# Designing a minibinder against the Ramlibacter host attachment protein

Our target is the host attachment protein from Ramlibacter, possibly just one domain of it.

Target sequence: MKPAWTLIANGTRARLLQQDAGAPMVILESFIHPVRPADGFAPGPSLFGDLEADWVRGHQHTEFARELAHLLEQEAQLEHYRSLTVFACCPFLGELLEEFGKATRARLAAAHDADLTGFTLSEIEERIAQELAANH

Starting binder: MTRKERKRQKLDRYYGYLTTFRARLNEAVRKGETQGLTPKQIADYQAFFRENIALVESELARLEQ

A model of the two together, with the target as the first chain:
């Protein structure tokens, strides 16, 4: 049986997790996409407050969402997972879901508005178990 | 793309991030003062780059295991 996958993400980092029946959850792959100043961009009075800085940050988050979505679509077409659960805070969750392809969408079991990227694996396992129990 | 090819691309990209962030950290005071930033604003930029350096170093360690 193909494994279940869980993606935890925000606009700058993500972890793709796999859980086989009867086994502990493991990190299959991790990703970072840190916000970078554009070439020639100088720091302003606020690190993230001016319009140009916000536009650059939003563009880089969209690029990250596409990177993750393309990977998940490729893996779905290769039949490497049967189901996908997503944890990410809005607005990044919405951006990510918009980028999902057809094969990924067909496997999407749940999407949750929560950023778990700062949690340990045991904390993530506990939180996922709570979400599954609440949905029954 | 294969997982091996993706790992190689990640390594190249992530080392590029380190180079950029370390350079920005090294120049933060000079560039910030030139642009009229307060000491607190400069410290906030330094903290931002230090956090990103730590993030990238942690991910490189995982990839190279």
């Amino acid at each position: 049986m193909k494994p279940a996958w869980t993606l935890i993400a925000n606009g700058t980092r993500a972890r793709l997790l796999q859980q086989d029946a009867g086994a502990p959850m493991v990190i299959l792959e991790s990703f970072i996409h840190p916000v970078r100043p554009a070439d020639g961009f100088a720091p302003g009075p606020s690190l993230f407050g001016d319009l140009e800085a916000d536009w650059v940050r939003g563009h880089q988050h969209t690029e990250f969402a596409r990177e993750l979505a393309h990977l998940l679509e490729q893996e779905a077409q290769l039949e490497h997972y049967r189901s996908l659960t997503v944890f990410a805070c809005c607005p990044f969750l919405g951006e990510l879901l918009e980028e999902f392809g057809k094969a990924t969408r067909a496997r999407l079991a749940a999407a949750h508005d929560a950023d778990l990227t700062g949690f340990t694996l045991s904390e993530i396992e506990e939180r996922i178990a709570q979400e599954l129990a609440a949905n029954h | 793309m294969t997982r091996k090819e993706r790992k190689r691309q990640k390594l190249d990209r992530y080392y590029g991030y380190l180079t950029t962030f370390r350079a920005r950290l090294n120049e933060a005071v000079r560039k910030g003062e030139t642009q009229g930033l307060t000491p607190k604003q400069i410290a906030d930029y330094q903290a931002f780059f230090r956090e990103n350096i730590a993030l990238v170093e942690s991910e490189l360690a995982r990839l190279e295991q």

Every structure and binding outcome here is a computer prediction, and none is measured.

## The arginines of helix 1

We begin with R6->Q, in the binder's first helix. R6 lies against the target's E29 and L71 and forms salt bridges with E29 and E75. Should this change be adopted, the target is predicted to be held far more weakly. The mutant cannot be placed on the target with any confidence. Glutamine is shorter and uncharged, so losing the salt bridges is the likely cause. The starting sequence remains our working design.

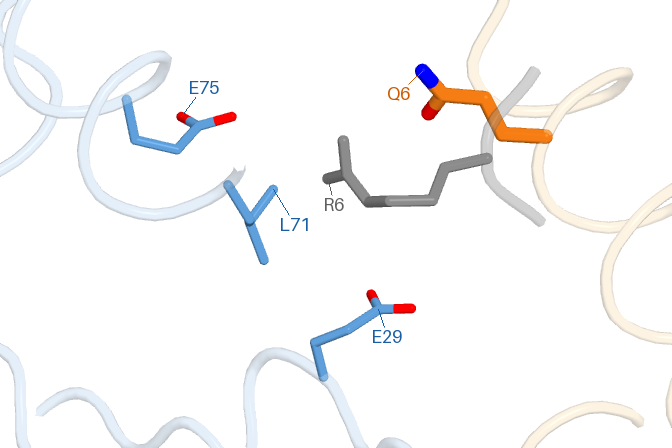
R6->Q beside the target's E29, L71 and E75, with the old side chain in gray, the new one in orange and target residues in blue. Throughout, dashed lines are the polar contacts of just the one model drawn; the text follows the consensus of the predictions, so the two can differ.

Along the same helix, the binder's R13 pairs with the target's E67. Now, when it comes to R13->I, predicted binding stays about where it was. Isoleucine finds no lasting partner, while the binder's Y45 and L55 gain contacts with the target's F48 and P34. Either the bridge contributes little or those gains offset it. We keep the arginine.

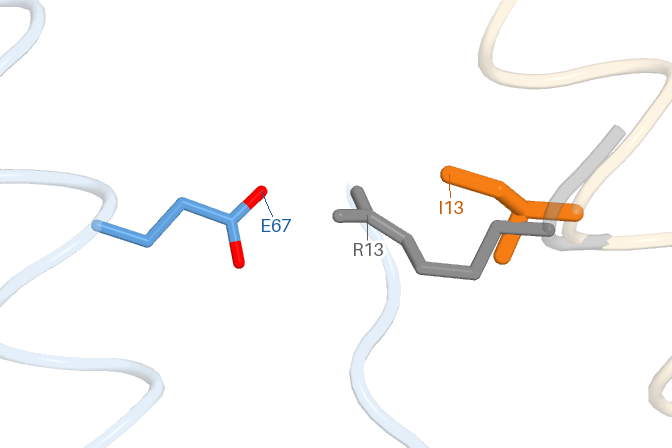
R13->I with the target's E67.

## The long target loop and the E29 patch

In helix 2, the binder's F48 rests against the target's L47 and the target's own F48. Upon F48->H, the complex is predicted to form more readily. Histidine touches the target's L51 instead, and the binder's R24 comes to rest on P37. A smaller, more polar ring may let the loop settle more comfortably, though the contacts alone do not establish that. This mutant becomes the working design.

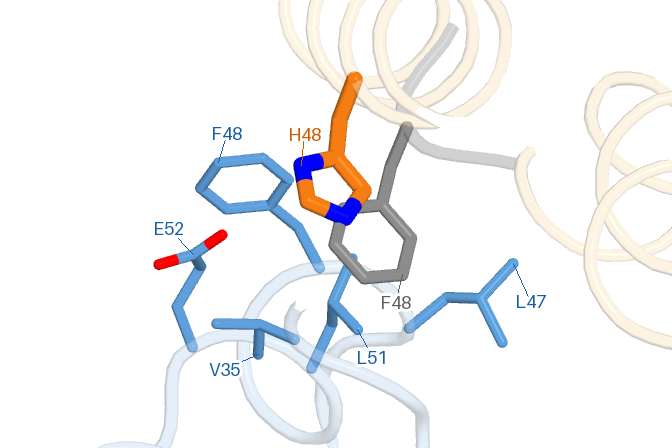
F48->H among the target's V35, L47, F48, L51 and E52.

Next is F21->L in helix 1, where the binder's phenylalanine covers P34 and R36 of the target loop. Should we adopt it, the modelled hold on the target is much weaker. Leucine keeps P34 but loses R36, and the binder's Y17, R24 and H48 lose contacts too. The broad, flat ring seems to support the fit of this whole region, so it stays.

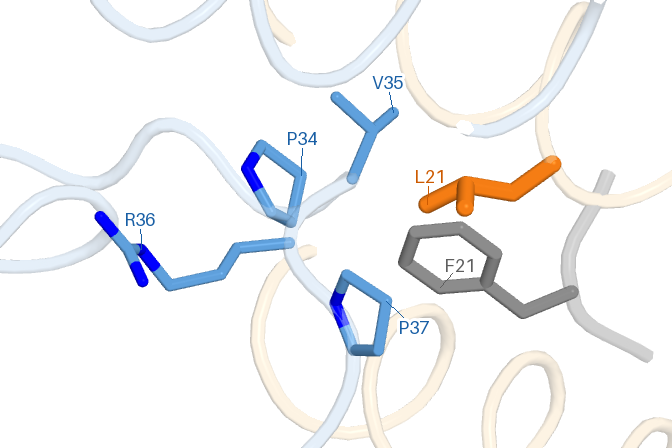
F21->L against the target's P34, V35, R36 and P37.

Back at the binder's R6, which touches the target's L71 and pairs with E29, we try R6->M. Here, predicted binding gets much worse. Methionine only grazes E29 and L71. It is long and flexible like arginine, so this result, together with glutamine's, suggests that the positive charge matters.

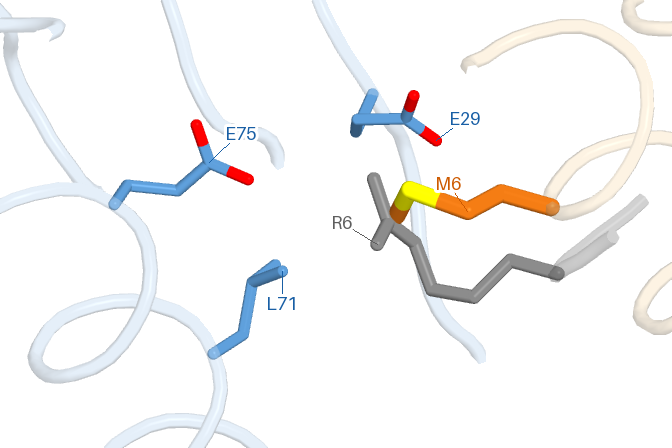
R6->M near the target's E29, L71 and E75.

The binder's Q35, in helix 1, leans on the target's L47 and hydrogen-bonds to its backbone. Upon Q35->M, the complex is expected to form about as readily. Methionine moves over to the target's P45, as does the binder's L37. One modest attachment apparently replaces another, and we leave the working design alone.

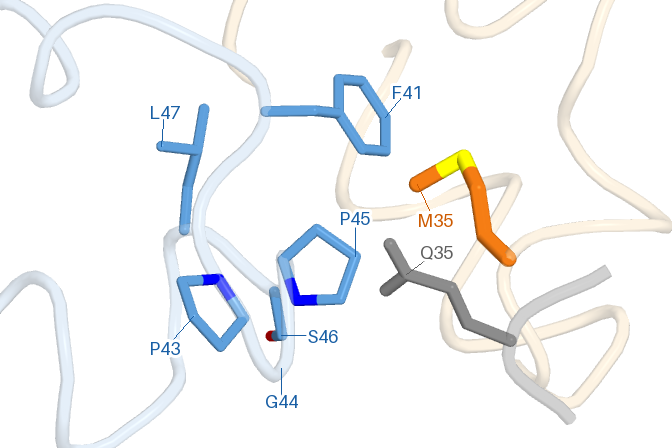
Q35->M along the target loop, including F41, P45 and L47.

K10->E reverses a charge in helix 1. The binder's lysine lies across the target's E29 and F31, with a salt bridge to E29 and a hydrogen bond to the S30 backbone. Should this change be adopted, the predicted grip is far weaker. No reliable bound arrangement emerges. Glutamate probably repels E29, and it cannot donate that hydrogen bond, so we retain K10.

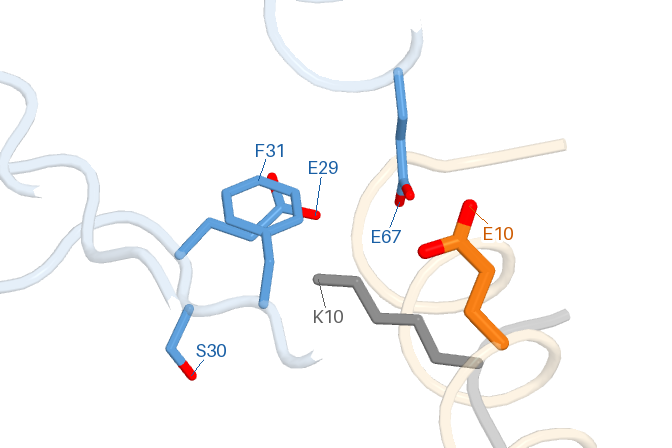
K10->E, laid onto the earlier design's pose, with the target's E29, S30, F31 and E67.

## Around the target's R36 and P37

In helix 2, the binder's F49 contacts the target's P37 and L51. Now, when it comes to F49->I, computed binding gets worse. Isoleucine makes no consistent contact, and the neighbouring H48 loses L51 as well. The shorter, branched side chain probably cannot reach the loop as the ring does, so F49 stays.

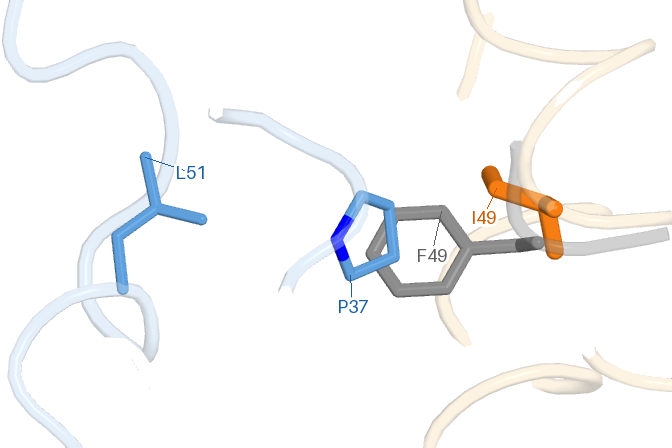
F49->I with the target's P37 and L51.

The binder's R24 meets the same target proline from helix 1. Upon R24->L, the complex is predicted to form about as readily as before. Leucine still touches P37, although the binder's H48 loses L51 and F49 loses P37. At this stage, a nonpolar surface seems to serve as well as arginine. With no clear gain, we keep R24.

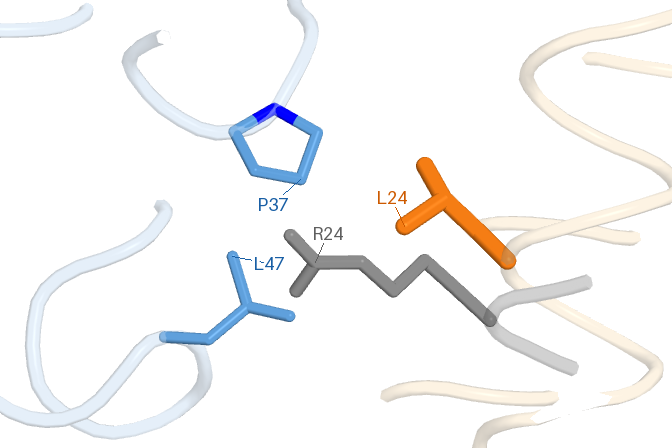
R24->L with the target's P37 and L47.

F21->Y adds a hydroxyl to the binder ring that covers the target's P34 and R36. Should it be adopted, the target is expected to be held far more weakly. Tyrosine keeps P34 and gains a hydrogen bond to the V35 backbone, but R36 slips away from both this ring and the binder's Y17. R24 and H48 lose the same contacts as with leucine at 21. An aromatic ring alone is apparently not enough, and the site seems to need phenylalanine's particular fit.

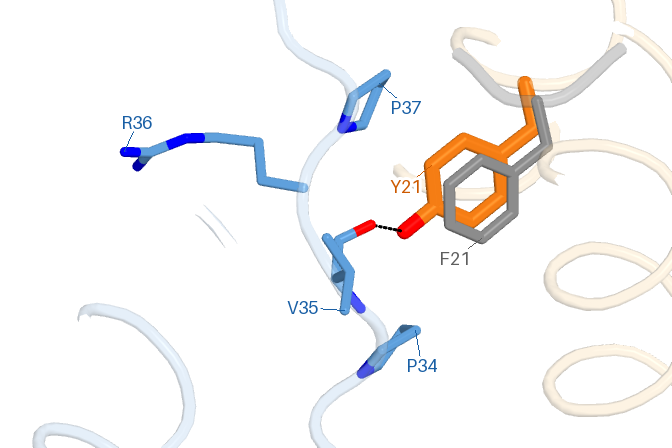
F21->Y against the target's P34, V35, R36 and P37.

Next door, the binder's T20 only brushes the target's P37. With T20->E, predicted binding gets better. Glutamate forms a salt bridge with the target's R36, plausibly adding a charge partner to a residue already held by the binder's Y17 and F21. Meanwhile, the binder's R24 and H48 trade their nonpolar contacts for hydrogen bonds to the backbone of P37 and V35, respectively. We carry E20 forward alongside H48.

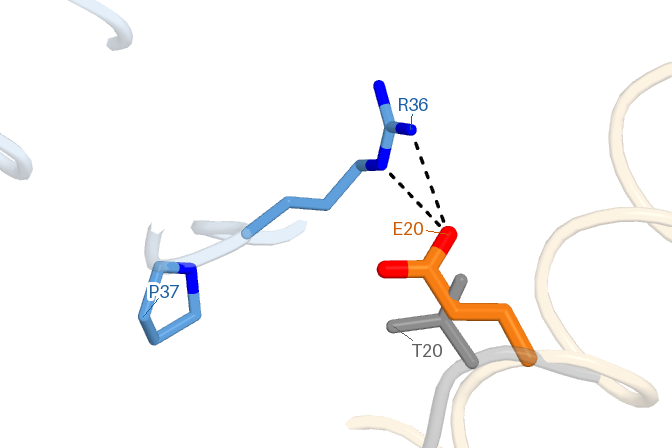
T20->E with the target's R36 and P37.

In this new working design, the binder's Q35 rests against the target's F41, and we revisit Q35->M. Upon this change, the modelled complex forms about as readily. Methionine touches G40 instead. The partners of position 35 shift from model to model, which suggests a loose edge of the interface. Glutamine stays.

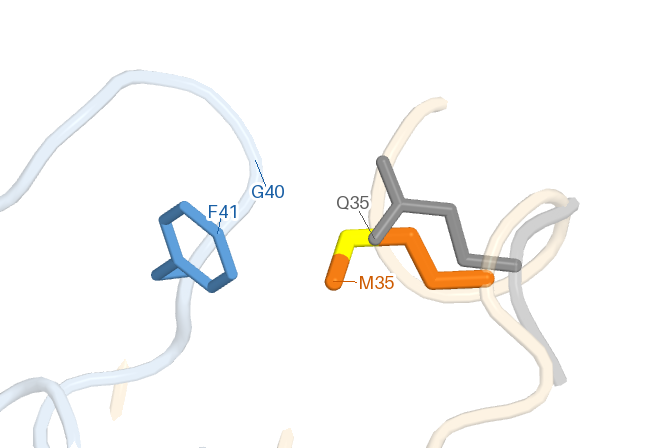
Q35->M with the target's G40 and F41.

## The target strand and its neighbours

In helix 2, the binder's E59 hydrogen-bonds to the target's S30 and lies against S30 and I32. Should E59->D be adopted, the predicted hold is much weaker. Aspartate keeps the hydrogen bond and the I32 contact, but the binder's Y14 loses its bond to the I32 backbone, and K10 loses F31. The charge is unchanged, so length is the likely issue: reaching S30 with a shorter side chain may pull the binder out of alignment.

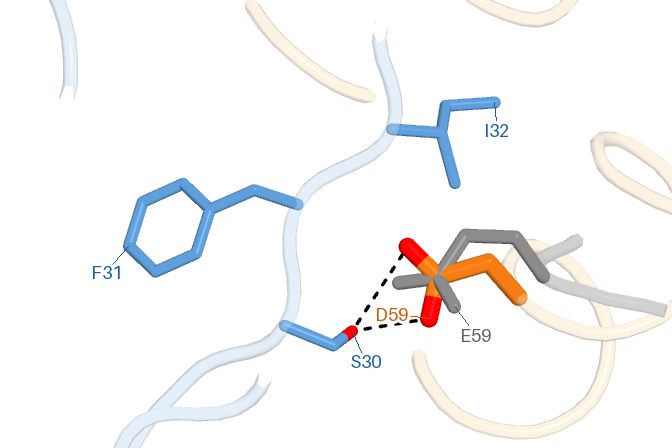
E59->D along the target's S30, F31 and I32.

Now, when it comes to R6->D, which puts an acid in place of the binder arginine touching the target's E29 and L71, computed binding gets far worse. Aspartate makes no stable contact, the binder shifts, and its K10 loses close contact with E29 and F31. Repulsion may add to the damage, but the neutral replacements also fare badly, so the missing positive charge is the likeliest common cause.

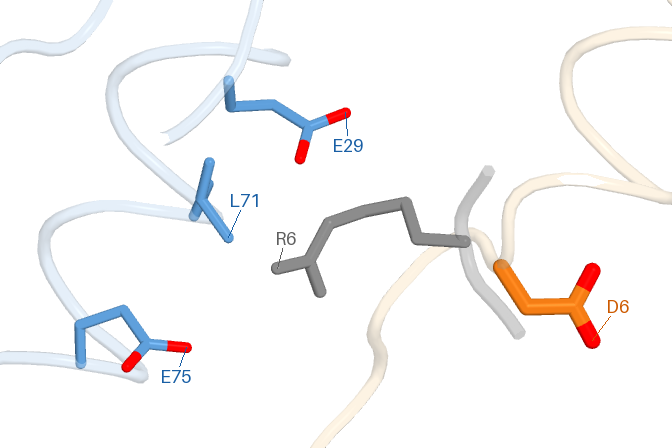
R6->D near the target's E29, L71 and E75.

The binder's Y17, in helix 1, lies over the target's P34 and R36. Upon Y17->V, the complex is predicted to form less readily. Valine scarcely reaches P34, and in binder helix 2, L55 loses P34 while N52 loses a hydrogen bond to the V35 backbone. The large ring probably helps seat the loop against both helices, so we keep it.

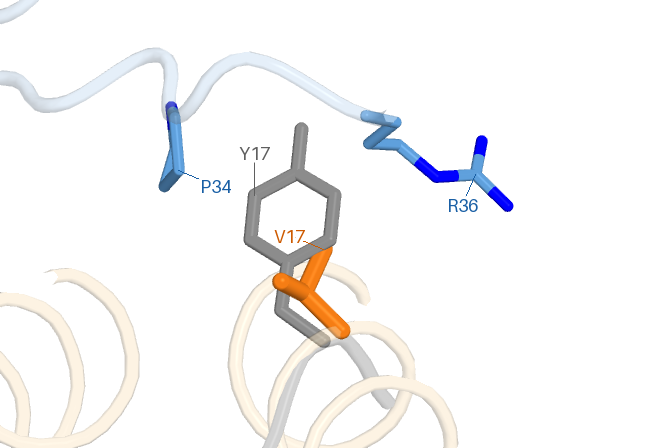
Y17->V with the target's P34 and R36.

A turn earlier, the binder's Y14 touches the target's I32 and hydrogen-bonds to its backbone. Should Y14->W be adopted, the target is expected to be held far more weakly. Tryptophan spreads across S30, F31 and I32, but the hydrogen bond disappears, and the binder's R6 loses its salt bridge to E29. The wider contact apparently cannot repay the loss of those polar anchors. Y14 stays.

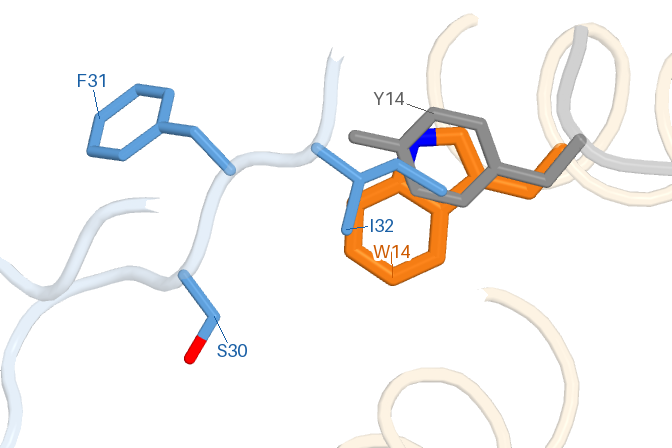
Y14->W along the target's S30, F31 and I32.

Near the end of helix 2, the binder's R62 sits close to another positive residue, the target's R15. With R62->Y, predicted binding gets better. Tyrosine settles against the target's I27 and S30, although the binder's R3 and K10 give up some contact with the strand. Relief of repulsion and the new ring contact could both contribute, and this mutant cannot separate them. It becomes the working design.

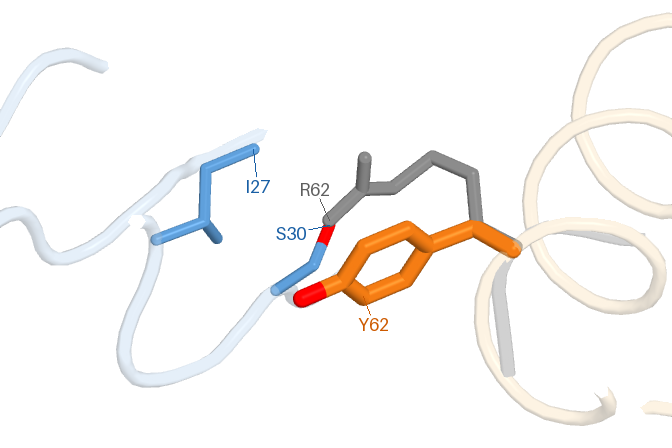
R62->Y with the target's I27 and S30.

## The whole interface

The best design overall carries F48->H, T20->E and R62->Y. It is predicted to bind far better than the starting sequence, with a confidently modelled interface.

Final binder: MTRKERKRQKLDRYYGYLTEFRARLNEAVRKGETQGLTPKQIADYQAHFRENIALVESELAYLEQ

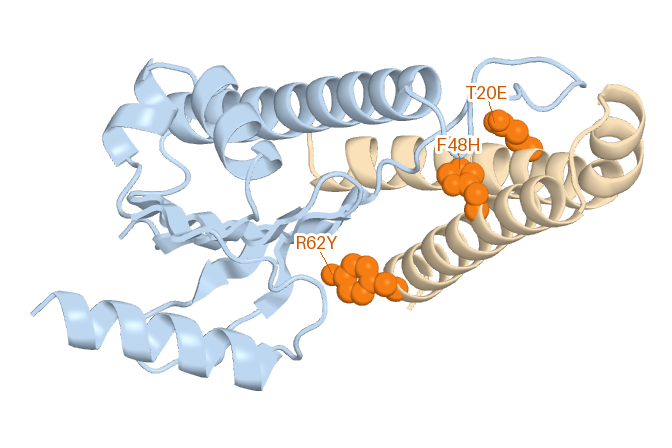
The final complex, with the target in pale blue, the binder in pale orange and the side chains that differ from the start as orange spheres.

So what does this target want? At its acidic patch around E29 and E75, the predictions favor long, positive side chains, namely the binder's R6 and K10. Along the target strand, they favor Y14 for its bond to the I32 backbone, E59 for its reach to S30, and tyrosine over arginine at 62, beside I27.

On the target loop from P34 to P37, the predictions favor the binder rings Y17, F21 and F49, a glutamate at 20 to pair with R36, and histidine over phenylalanine at 48. Binder positions 13, 24 and 35 tolerate the replacements tried.

The predictions argue against removing the positive charge at binder position 6, reversing it at 10, shortening E59, or trading the loop-facing rings for smaller aliphatic side chains. Even close relatives deserve caution: tyrosine at 21 and tryptophan at 14 each make new contacts, yet both greatly weaken predicted binding.